User: The target is a bacterial DUF4411 family protein.

Target sequence: MKVATLVAQAQGMKTGAMEEFLKGADPWLIAKALTSGATVVTHEVRNLDAKRKFIIPNLCEQLNVPYMNTFELLHHLNARFVLP

Starting minibinder: SALPADEIVVTRDGVLQFRSLDDLIRAAREHARRNGRLSLEVDPSAVPPTEVADRLEISMDGEIAYVRYRDGRVVYLDDRAAAALRQILDAARN

Predicted structure:
């Protein structure tokens, strides 16, 4: 999986960061988006200096996968909350 | 005003402004608690093909949450975004 290769090649990360990331669903989330041409929805904030853990925005940018947060998703859907 | 998109939600009665996802969820829950419901309407072009709806649904592909647009496009949600959106949708149903 290209996501796992990218994570394994990263330098300067905190010991155990790779193993914690690969245990979860986020590698599969990014991989599905990459292979299908889909966008990832996340509230993690871009931080290229993050060394304690792998974060979705950083990996998405490296893999050229678009991402947005939930407010941006609702905006793209032109969502309306109707108050009775 | 020129607010960032991630702070704005449009309602039938106007524009609600939220500073964070947590504030949006809190407001939706409080509104539902006081009034019994909060409905979500979306652009018909974004509604899944099997649902002519004024609501958004989250589907699962294994353990990965996603939303499908009417035109077939898909977005995948991380766990926090999916949980937050589910909380908003649950408030709208009740």
């Amino acid at each position: 999986m290209k996501v796992a290769t990218l994570v394994a090649q990263a330098q300067g990360m905190k010991t155990g960061a790779m193993e914690e990331f690969l245990k979860g669903a986020d590698p599969w989330l990014i991989a599905k988006a990459l292979t299908s041409g889909a966008t990832v929805v996340t509230h993690e904030v871009r931080n290229l200096d993050a060394k304690r853990k792998f974060i979705i925005p950083n990996l998405c940018e490296q893999l050229n996968v678009p991402y947005m947060n939930t407010f941006e998703l609702l905006h793209h859907l032109n969502a309306r909350f109707v108050l009775p | 005003s020129a607010l960032p998109a991630d702070e704005i939600v449009v309602t039938r009665d106007g524009v609600l402004q939220f500073r964070s996802l947590d504030d949006l969820i809190r407001a939706a829950r409080e509104h539902a608690r006081r009034n019994g419901r909060l409905s979500l309407e979306v652009d018909p072009s974004a509604v899944p093909p099997t649902e002519v709806a004024d609501r958004l649904e989250i589907s699962m592909d294994g353990e990965i949450a996603y939303v499908r647009y009417r035109d077939g496009r898909v977005v995948y949600l991380d766990d926090r975004a999916a949980a937050a959106l589910r909380q908003i949708l649950d408030a709208a149903r009740n």

All structures and outcomes here are model predictions, untested by experiment.

Binder Leu56 only grazes target Leu77. Is predicted binding better after Leu56Tyr, or not?

Reply: Not. It's far worse. Tyr56 does pack against target Leu77, so the contacts don't explain the drop; the larger ring may be hard to accommodate in this loop.

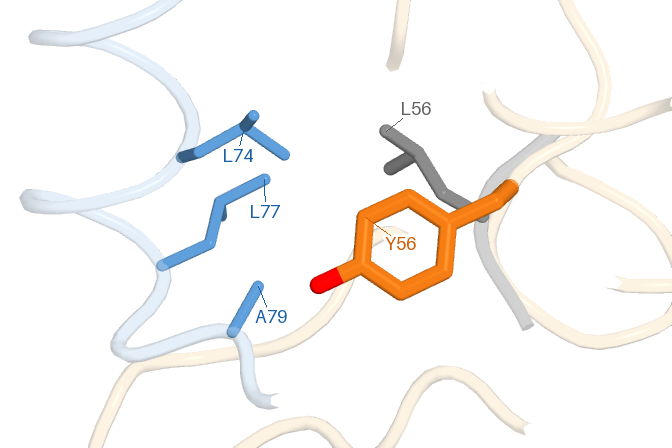
Leu56Tyr near target Leu74, Leu77 and Ala79, with the old side chain gray, the new one orange and target residues blue. Dashes in these pictures mark polar contacts in a single prediction; a bond that most other predictions lack is treated as absent in the text.

User: Binder Ala46 brushes target Leu77, while Pro4 and Ala92 have no steady contact. Classify the predicted effect of Pro4Ala, Ala46Ile and Ala92Leu on binding as increased, decreased or unchanged.

Reply: Essentially unchanged. Ile46 and Val47 pack on target Leu77, and Leu92 on target Phe81. Lost packing against target Lys32 and Ala25 may offset those gains.

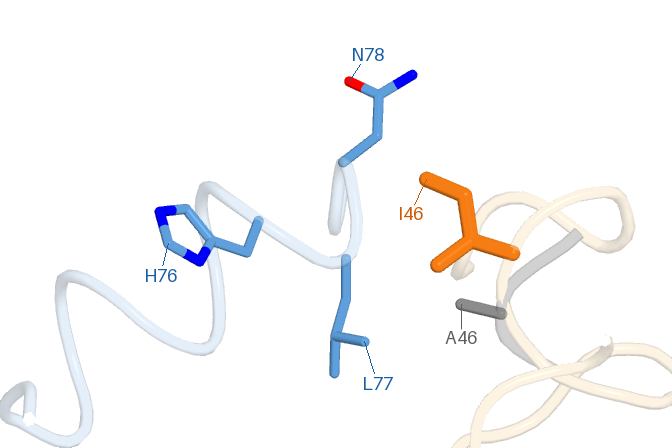
Ala46Ile beside target His76, Leu77 and Asn78.

User: I only have budget for variants predicted to improve binding. Does Glu7Gln with Asp61Glu and Tyr69Ser qualify? Binder Glu7 skims target Phe71, Asp61 packs and forms a salt bridge with target Lys32, and Tyr69 rests on target Leu77.

Reply: It doesn't; predicted binding goes down. Glu61 keeps the salt bridge and Gln7 changes little, but Ser69 hardly reaches target Leu77 and Ile64 leaves target Ala25. Reduced nonpolar contact may be the cost.

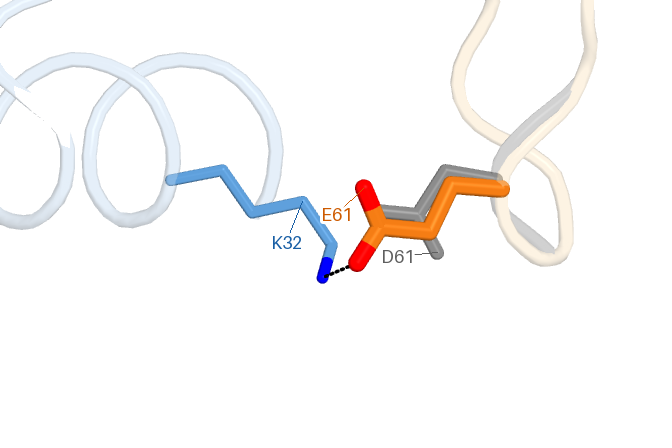
Asp61Glu with target Lys32.

User: Binder Val10 shares a backbone hydrogen bond with target Phe81, which Arg12 grazes, and Leu21 packs on target His43, Thr70 and Phe71. Would you estimate that Val10Ile, Arg12Met and Leu21Lys together strengthen, weaken or preserve binding?

Reply: Weaken, by this estimate. Ile10 and Met12 make no steady contact, and Lys21 retains only target Phe71. Losing the backbone bond and putting a charge in a nonpolar spot could both contribute.

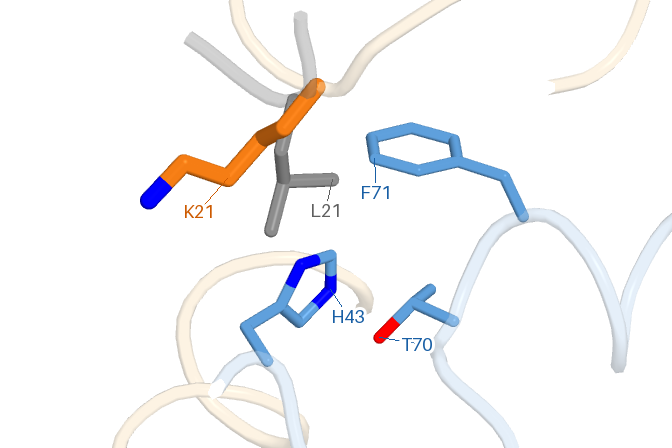
Leu21Lys near target His43, Thr70 and Phe71.

User: Binder Asp6 and Gln87 have no steady contact, and Ala46 brushes target Leu77. Is predicted binding better after Asp6Ala, Ala46Ile and Gln87Glu?

Reply: Better, yes, and this becomes the baseline. Ile46 and Val47 pack on target Leu77, and Ala81 and Leu85 engage target Thr70, though contacts with target Phe71 and His43 are lost. Ala6 and Glu87 make no steady contact. Covering that leucine may help, but Ile46 brought no gain in its earlier combination, so the credit stays with the set.

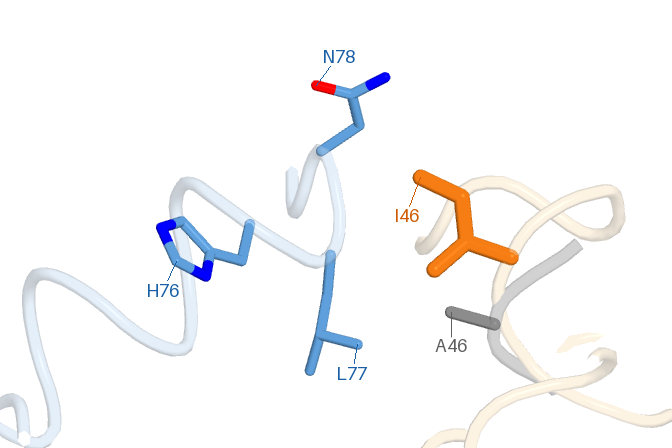
Ala46Ile with target His76, Leu77 and Asn78.

User: Binder Ile46 packs on target Leu77, Asp61 pairs with target Lys32, and the binder's own Leu77 sits on target Val41. How would you classify predicted binding with Ile46Pro, Asp61Asn and Leu77Phe?

Reply: Greatly decreased. The complex can't be modelled with confidence, so new contacts are unknown. Proline restricts the backbone, asparagine lacks the charge for a salt bridge, and phenylalanine adds bulk; any could be responsible.

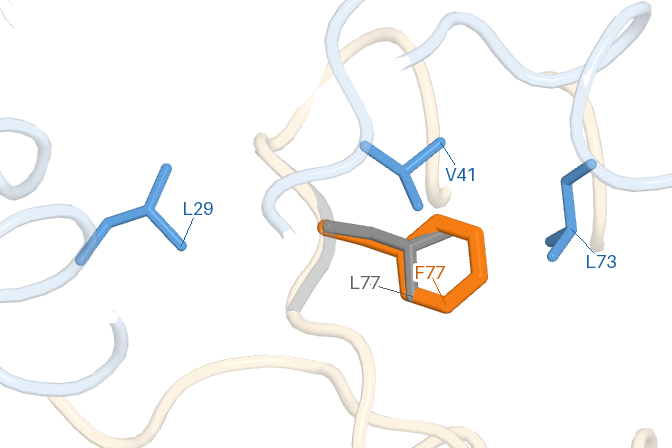
Leu77Phe near target Leu29, Val41 and Leu73.

User: Ala28, in the binder's first helix, has no steady target contact. Does Ala28Ile earn a place in my budget?

Reply: It does; predicted binding goes up, making this the baseline. Ile28 reaches target Phe81, while Ala81 and Leu85 let go of target Thr70. The larger nonpolar side chain probably fills space beside the aromatic ring that alanine leaves empty.

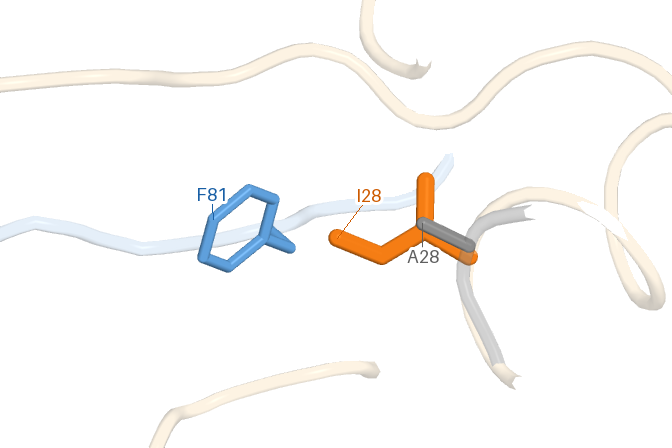
Ala28Ile beside target Phe81.

User: Binder Pro4 now grazes target Asn69 and Phe71, Gln17 has no steady contact, and Ala92 packs on target Phe81. What is your best estimate for Pro4Ala, Gln17Arg and Ala92Leu?

Reply: They weaken predicted binding. Ala4 and Arg17 stay clear of the target, and Leu92 still packs on target Phe81. Ser39 and Val42 even gain contacts, so the interface offers no clear explanation.

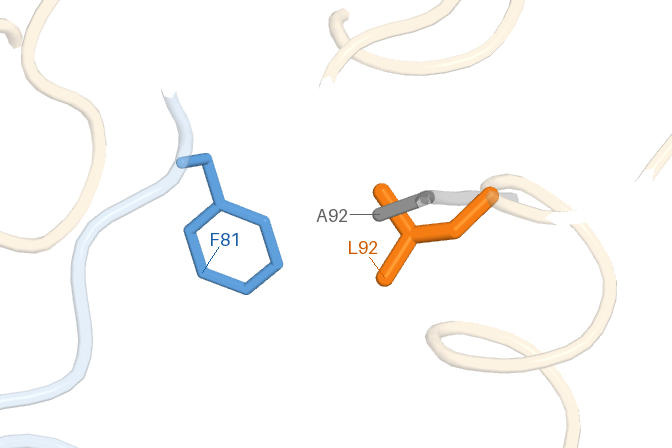
Ala92Leu beside target Phe81.

User: Binder Phe18 brushes target Phe71, and Val74 skims target Ala38 and Thr39. Tyr76 packs on target Leu29, Lys32, Ala33 and Ala38, with backbone bonds to target Thr39 and Val41. Is modelled binding better after Phe18Leu, Val74Gln and Tyr76Leu?

Reply: Not better; about the same, so the baseline stays. Leu18 and Ile8 pack on target Phe71, and Gln74 adds a backbone bond to target Thr39. Leu76 keeps all the tyrosine's contacts, suggesting that a nonpolar side chain can serve here without a ring.

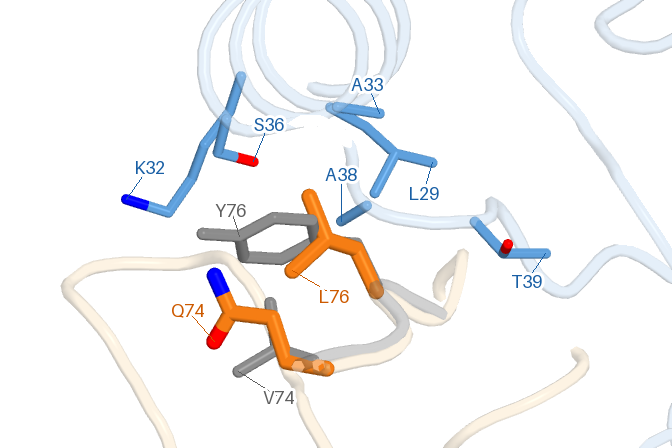
Tyr76Leu and Val74Gln near target Leu29, Lys32, Ala33, Ala38 and Thr39.

User: Binder Ala6 now lies against target Phe71. Classify the predicted effect of Ala6Arg on binding.

Reply: Decreased. Arg6 still packs on target Phe71, but Leu38 loses target Phe81. A long, charged side chain may fit poorly by the ring and shift the binder.

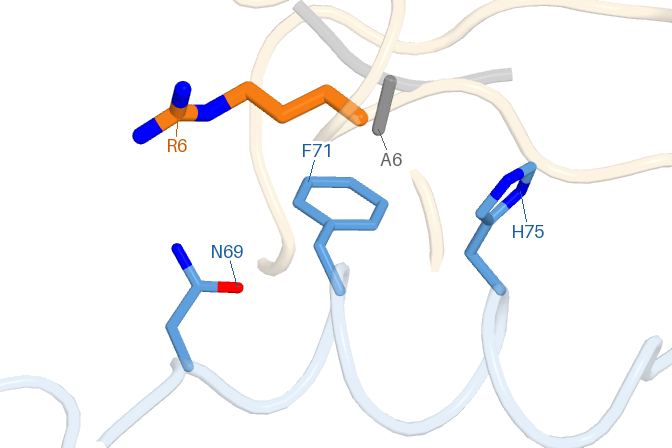
Ala6Arg near target Asn69, Phe71 and His75.

User: Binder Leu21 packs on target His43, Thr70 and Phe71. Glu41 has a backbone bond to target Arg80 and packs on target Val82, and Val75 contacts target Thr39, Val41 and Leu73. Do Leu21Thr, Glu41Tyr and Val75Tyr qualify for my budget?

Reply: They don't; predicted binding falls. Tyr41 keeps the glutamate's contacts and Tyr75 adds target Met68 and Leu77, but Ile46 loses that leucine. Thr21 scarcely reaches target Thr70 and Phe71. As with lysine, position 21 may miss leucine's nonpolar bulk, though neither replacement is isolated.

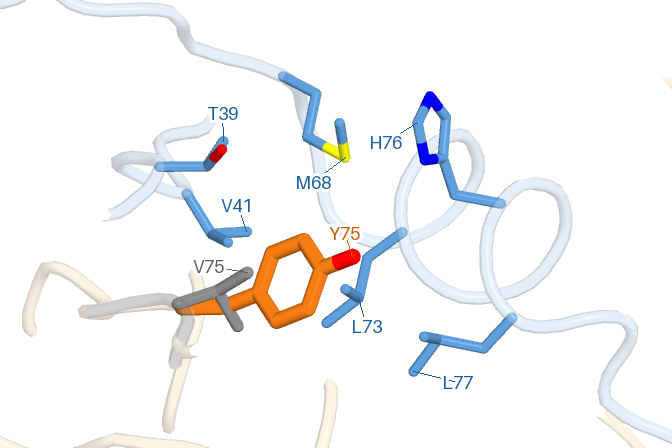
Val75Tyr among target Thr39, Val41, Met68, Leu73 and Leu77.

User: Binder Val10 has that backbone bond to target Phe81. Would you expect Val10Leu to strengthen, weaken or preserve binding?

Reply: Weaken, by this estimate. Leu10 only brushes target Phe81, and the bond is gone. Valine favors strand geometry more than leucine does, which may matter with these neighbors.

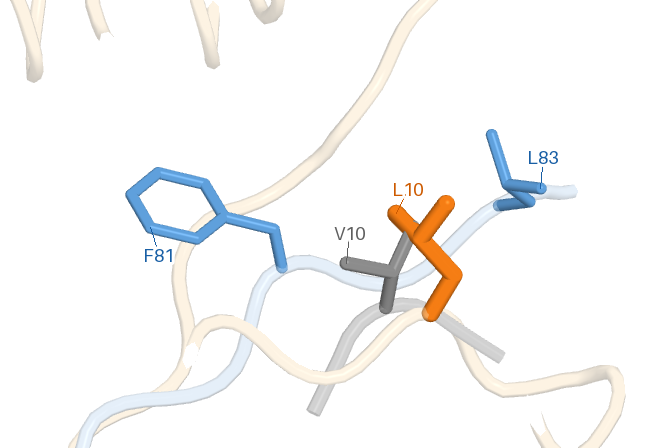
Val10Leu near target Phe81 and Leu83.

User: Binder Glu41 and Asp43 make backbone bonds to target Arg80 and Leu77 and pack on target Val82 and Asn78, respectively. Ile46 packs on target Leu77. Is predicted binding better after Glu41Asp, Asp43Leu and Ile46Tyr?

Reply: No, it's worse. The shorter Asp41 keeps its bond but loses target Val82, Leu43 loses its bond and most of its packing, and Tyr46 has no steady contact. This stretch probably loosens, although Val42 picks up target Leu77.

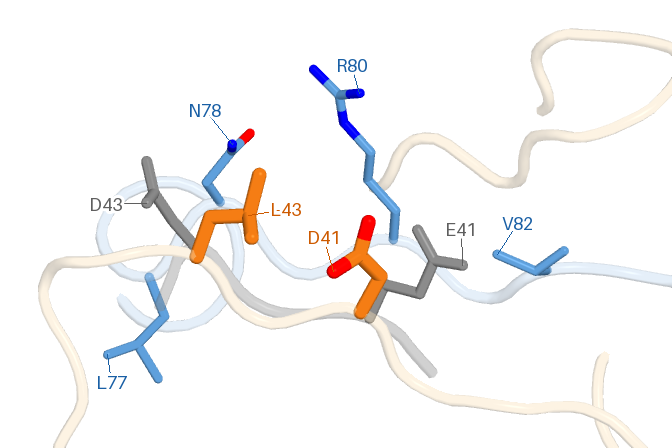
Glu41Asp and Asp43Leu along target Leu77, Asn78, Arg80 and Val82.

User: Binder Val10 and Ser39 form backbone bonds with target Phe81 and Val82, respectively, and Tyr69 rests on target Leu77. Classify the predicted effect of Val10Leu, Ser39Val and Tyr69Leu.

Reply: Increased, so all three enter the baseline. Val39 keeps the backbone bond and adds packing on target Pro84, Leu10 moves onto target Leu83, and Val9 gains target Val82. Leu69 only grazes target Leu77. Better nonpolar cover of the target's tail may explain the gain. Since Val10Leu alone is unfavorable, its companions seem to compensate for it or change its fit.

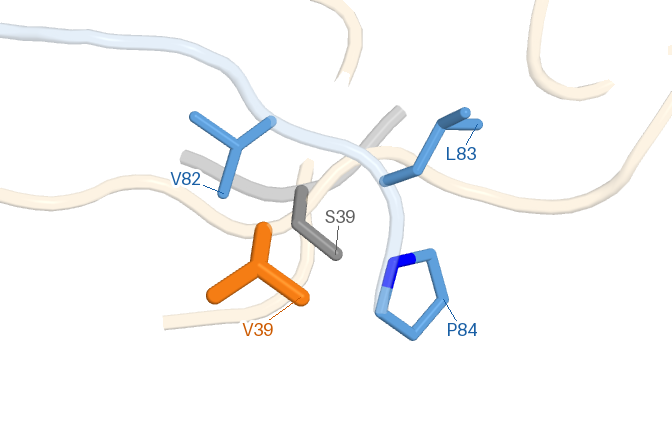
Ser39Val beside target Val82, Leu83 and Pro84.

User: Binder Pro4 now packs on target Glu72 and His75. Does Pro4Ala alone make my budget?

Reply: It doesn't; predicted binding is about flat. Ala4 merely brushes target Phe71, and Leu24 loses target Phe81. The proline's peripheral contacts appear to contribute little.

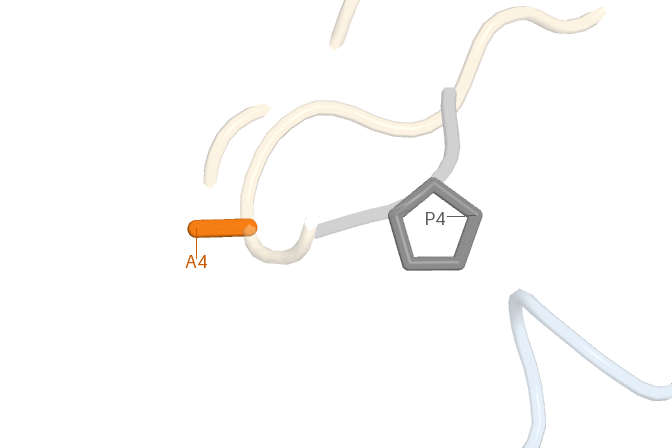
Pro4Ala, with the old binder laid onto the new pose and no target residue close enough to draw.

User: Binder Val9 packs on target Arg80 and Val82 and has a backbone bond to target Phe81. Ile46 packs on target Leu77, which Leu69 grazes. What is your estimate for Val9Ile, Ile46Pro and Leu69Gly?

Reply: They greatly weaken predicted binding. None of the three keeps a steady contact, and packing on target Thr70, Phe71 and Phe81 is lost elsewhere. Proline in the loop or glycine in a strand may disturb the binder's shape. Both variants with Pro46 fare very poorly, but neither isolates it.

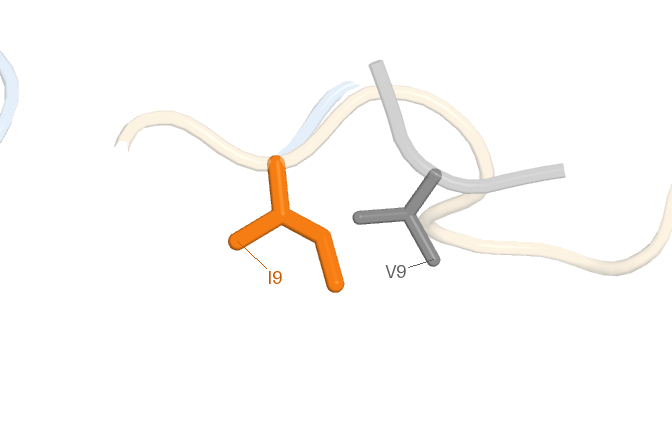
Val9Ile, with the old binder laid onto the new pose and no target residue near enough to show.

User: Binder Leu38 packs on target Phe81, Val82 and Leu83, Leu40 packs on that same Phe81, and Glu63 skims target Ala25. Is predicted binding better after Leu38His, Leu40Phe and Glu63Leu?

Reply: No, it's far worse. Phe40 adds target Ala79, but His38 and Val9 lose target Val82, Leu24 loses target Phe81, and Asp43 loses a hydrogen bond to target Asn78. Leu63 has no steady contact. Two rigid rings, one polar, may disrupt the cluster around target Phe81.

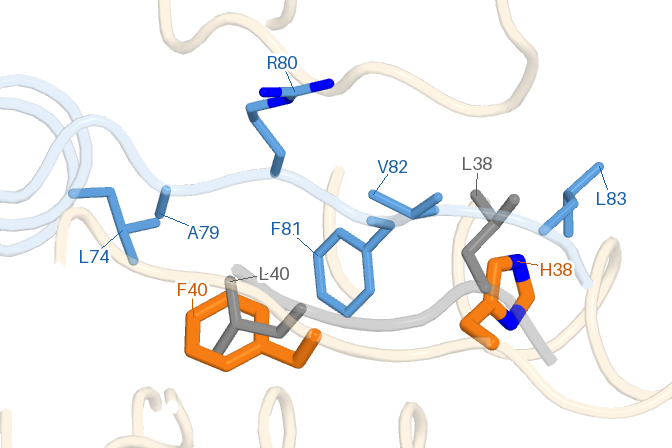
Leu40Phe and Leu38His near target Ala79, Phe81, Val82 and Leu83.

User: Binder Gln17 has no steady target contact. Classify the predicted effect of Gln17Arg on binding.

Reply: Essentially unchanged. Arg17 also stays off the target, so its charge probably matters little. With Pro4Ala also neutral alone, Ala92Leu becomes a suspect in their earlier joint decline, though the baseline differs.

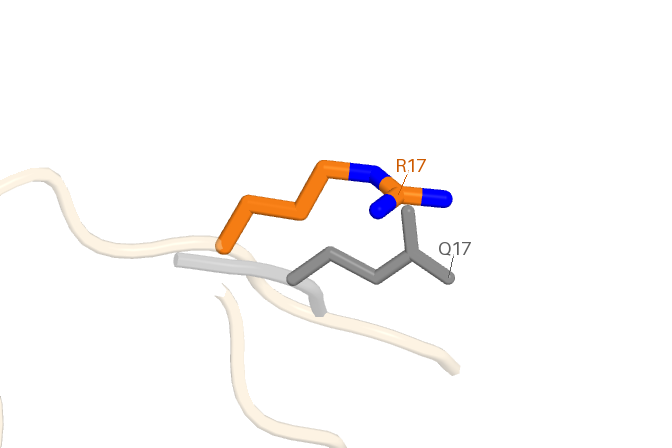
Gln17Arg, with no target residue close enough to draw.

User: Binder Ala6 packs on target Phe71 and Ile46 on target Leu77. Tyr76 contacts target Leu29, Lys32, Ala33 and Ala38, with its two backbone bonds. Do Ala6Asp, Ile46Ala and Tyr76Arg qualify for my budget?

Reply: They don't; predicted binding goes down. Asp6 and Ala46 lose their packing, and Asp43 leaves target Asn78. Arg76 keeps the backbone bonds and adds a hydrogen bond to target Ser36, but loses target Leu29 and puts a positive charge near target Lys32. Undoing two earlier replacements may also contribute.

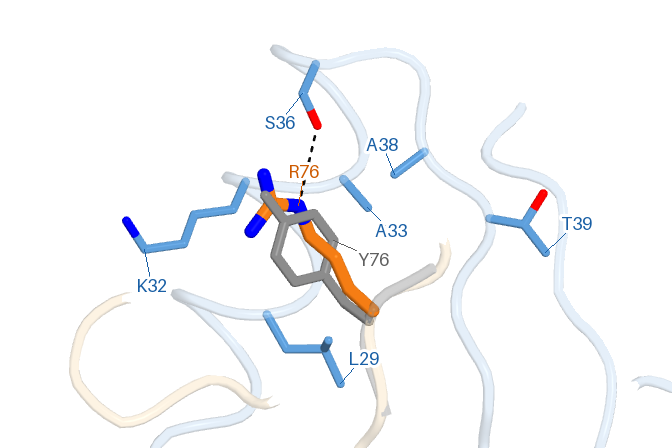
Tyr76Arg near target Leu29, Lys32, Ala33, Ser36 and Ala38.

User: Which design is best overall, and what does this target want from a binder?

Reply: The best carries Asp6Ala, Val10Leu, Ala28Ile, Ser39Val, Ala46Ile, Tyr69Leu and Gln87Glu. It is predicted to bind far better than the start, with a confidently modelled interface.

Final sequence: SALPAAEIVLTRDGVLQFRSLDDLIRAIREHARRNGRLVLEVDPSIVPPTEVADRLEISMDGEIAYVRLRDGRVVYLDDRAAAALREILDAARN

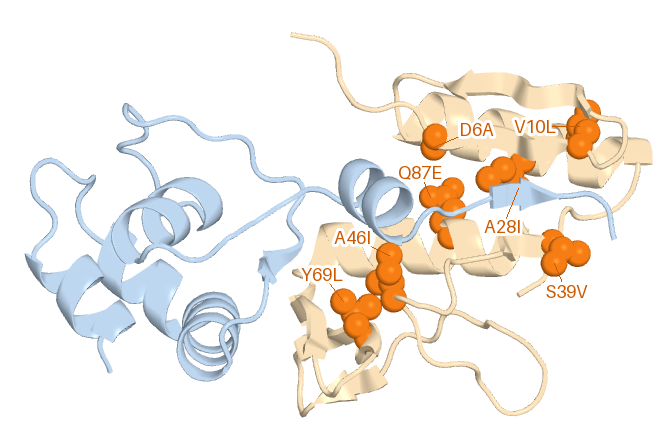
The final complex, with the target pale blue, the binder pale orange and side chains that differ from the start as orange spheres.

The predictions favor backbone pairing at two sites. Binder Val9, Val39, Glu41 and Asp43 bond along the target's tail from Leu77 to Val82, while binder Tyr76 and Asp78 bond to target Thr39 and Val41.

Around that pairing, they favor aliphatic side chains. Binder Ile8, Leu24, Ile28, Leu38, Leu40, Ile88 and Ala92 surround target Phe81, with Ile28 the one gain shown in isolation. Binder Ile46, Val47 and Leu56 cover target Leu77, and binder Ala6 and Leu21 meet target Phe71. Binder position 76 appears to take tyrosine or leucine against target Leu29 and Ala33. Binder Asp61 and Glu41 supply acidic partners for target Lys32 and Arg80.

The clearest things to avoid are tyrosine at binder position 56, arginine at 6, and leucine at 10 without its accompanying replacements. On evidence from combined replacements only, the predictions also disfavor proline at 46, glycine at 69, polar residues at 21, rings at 38 and 40, and arginine at 76.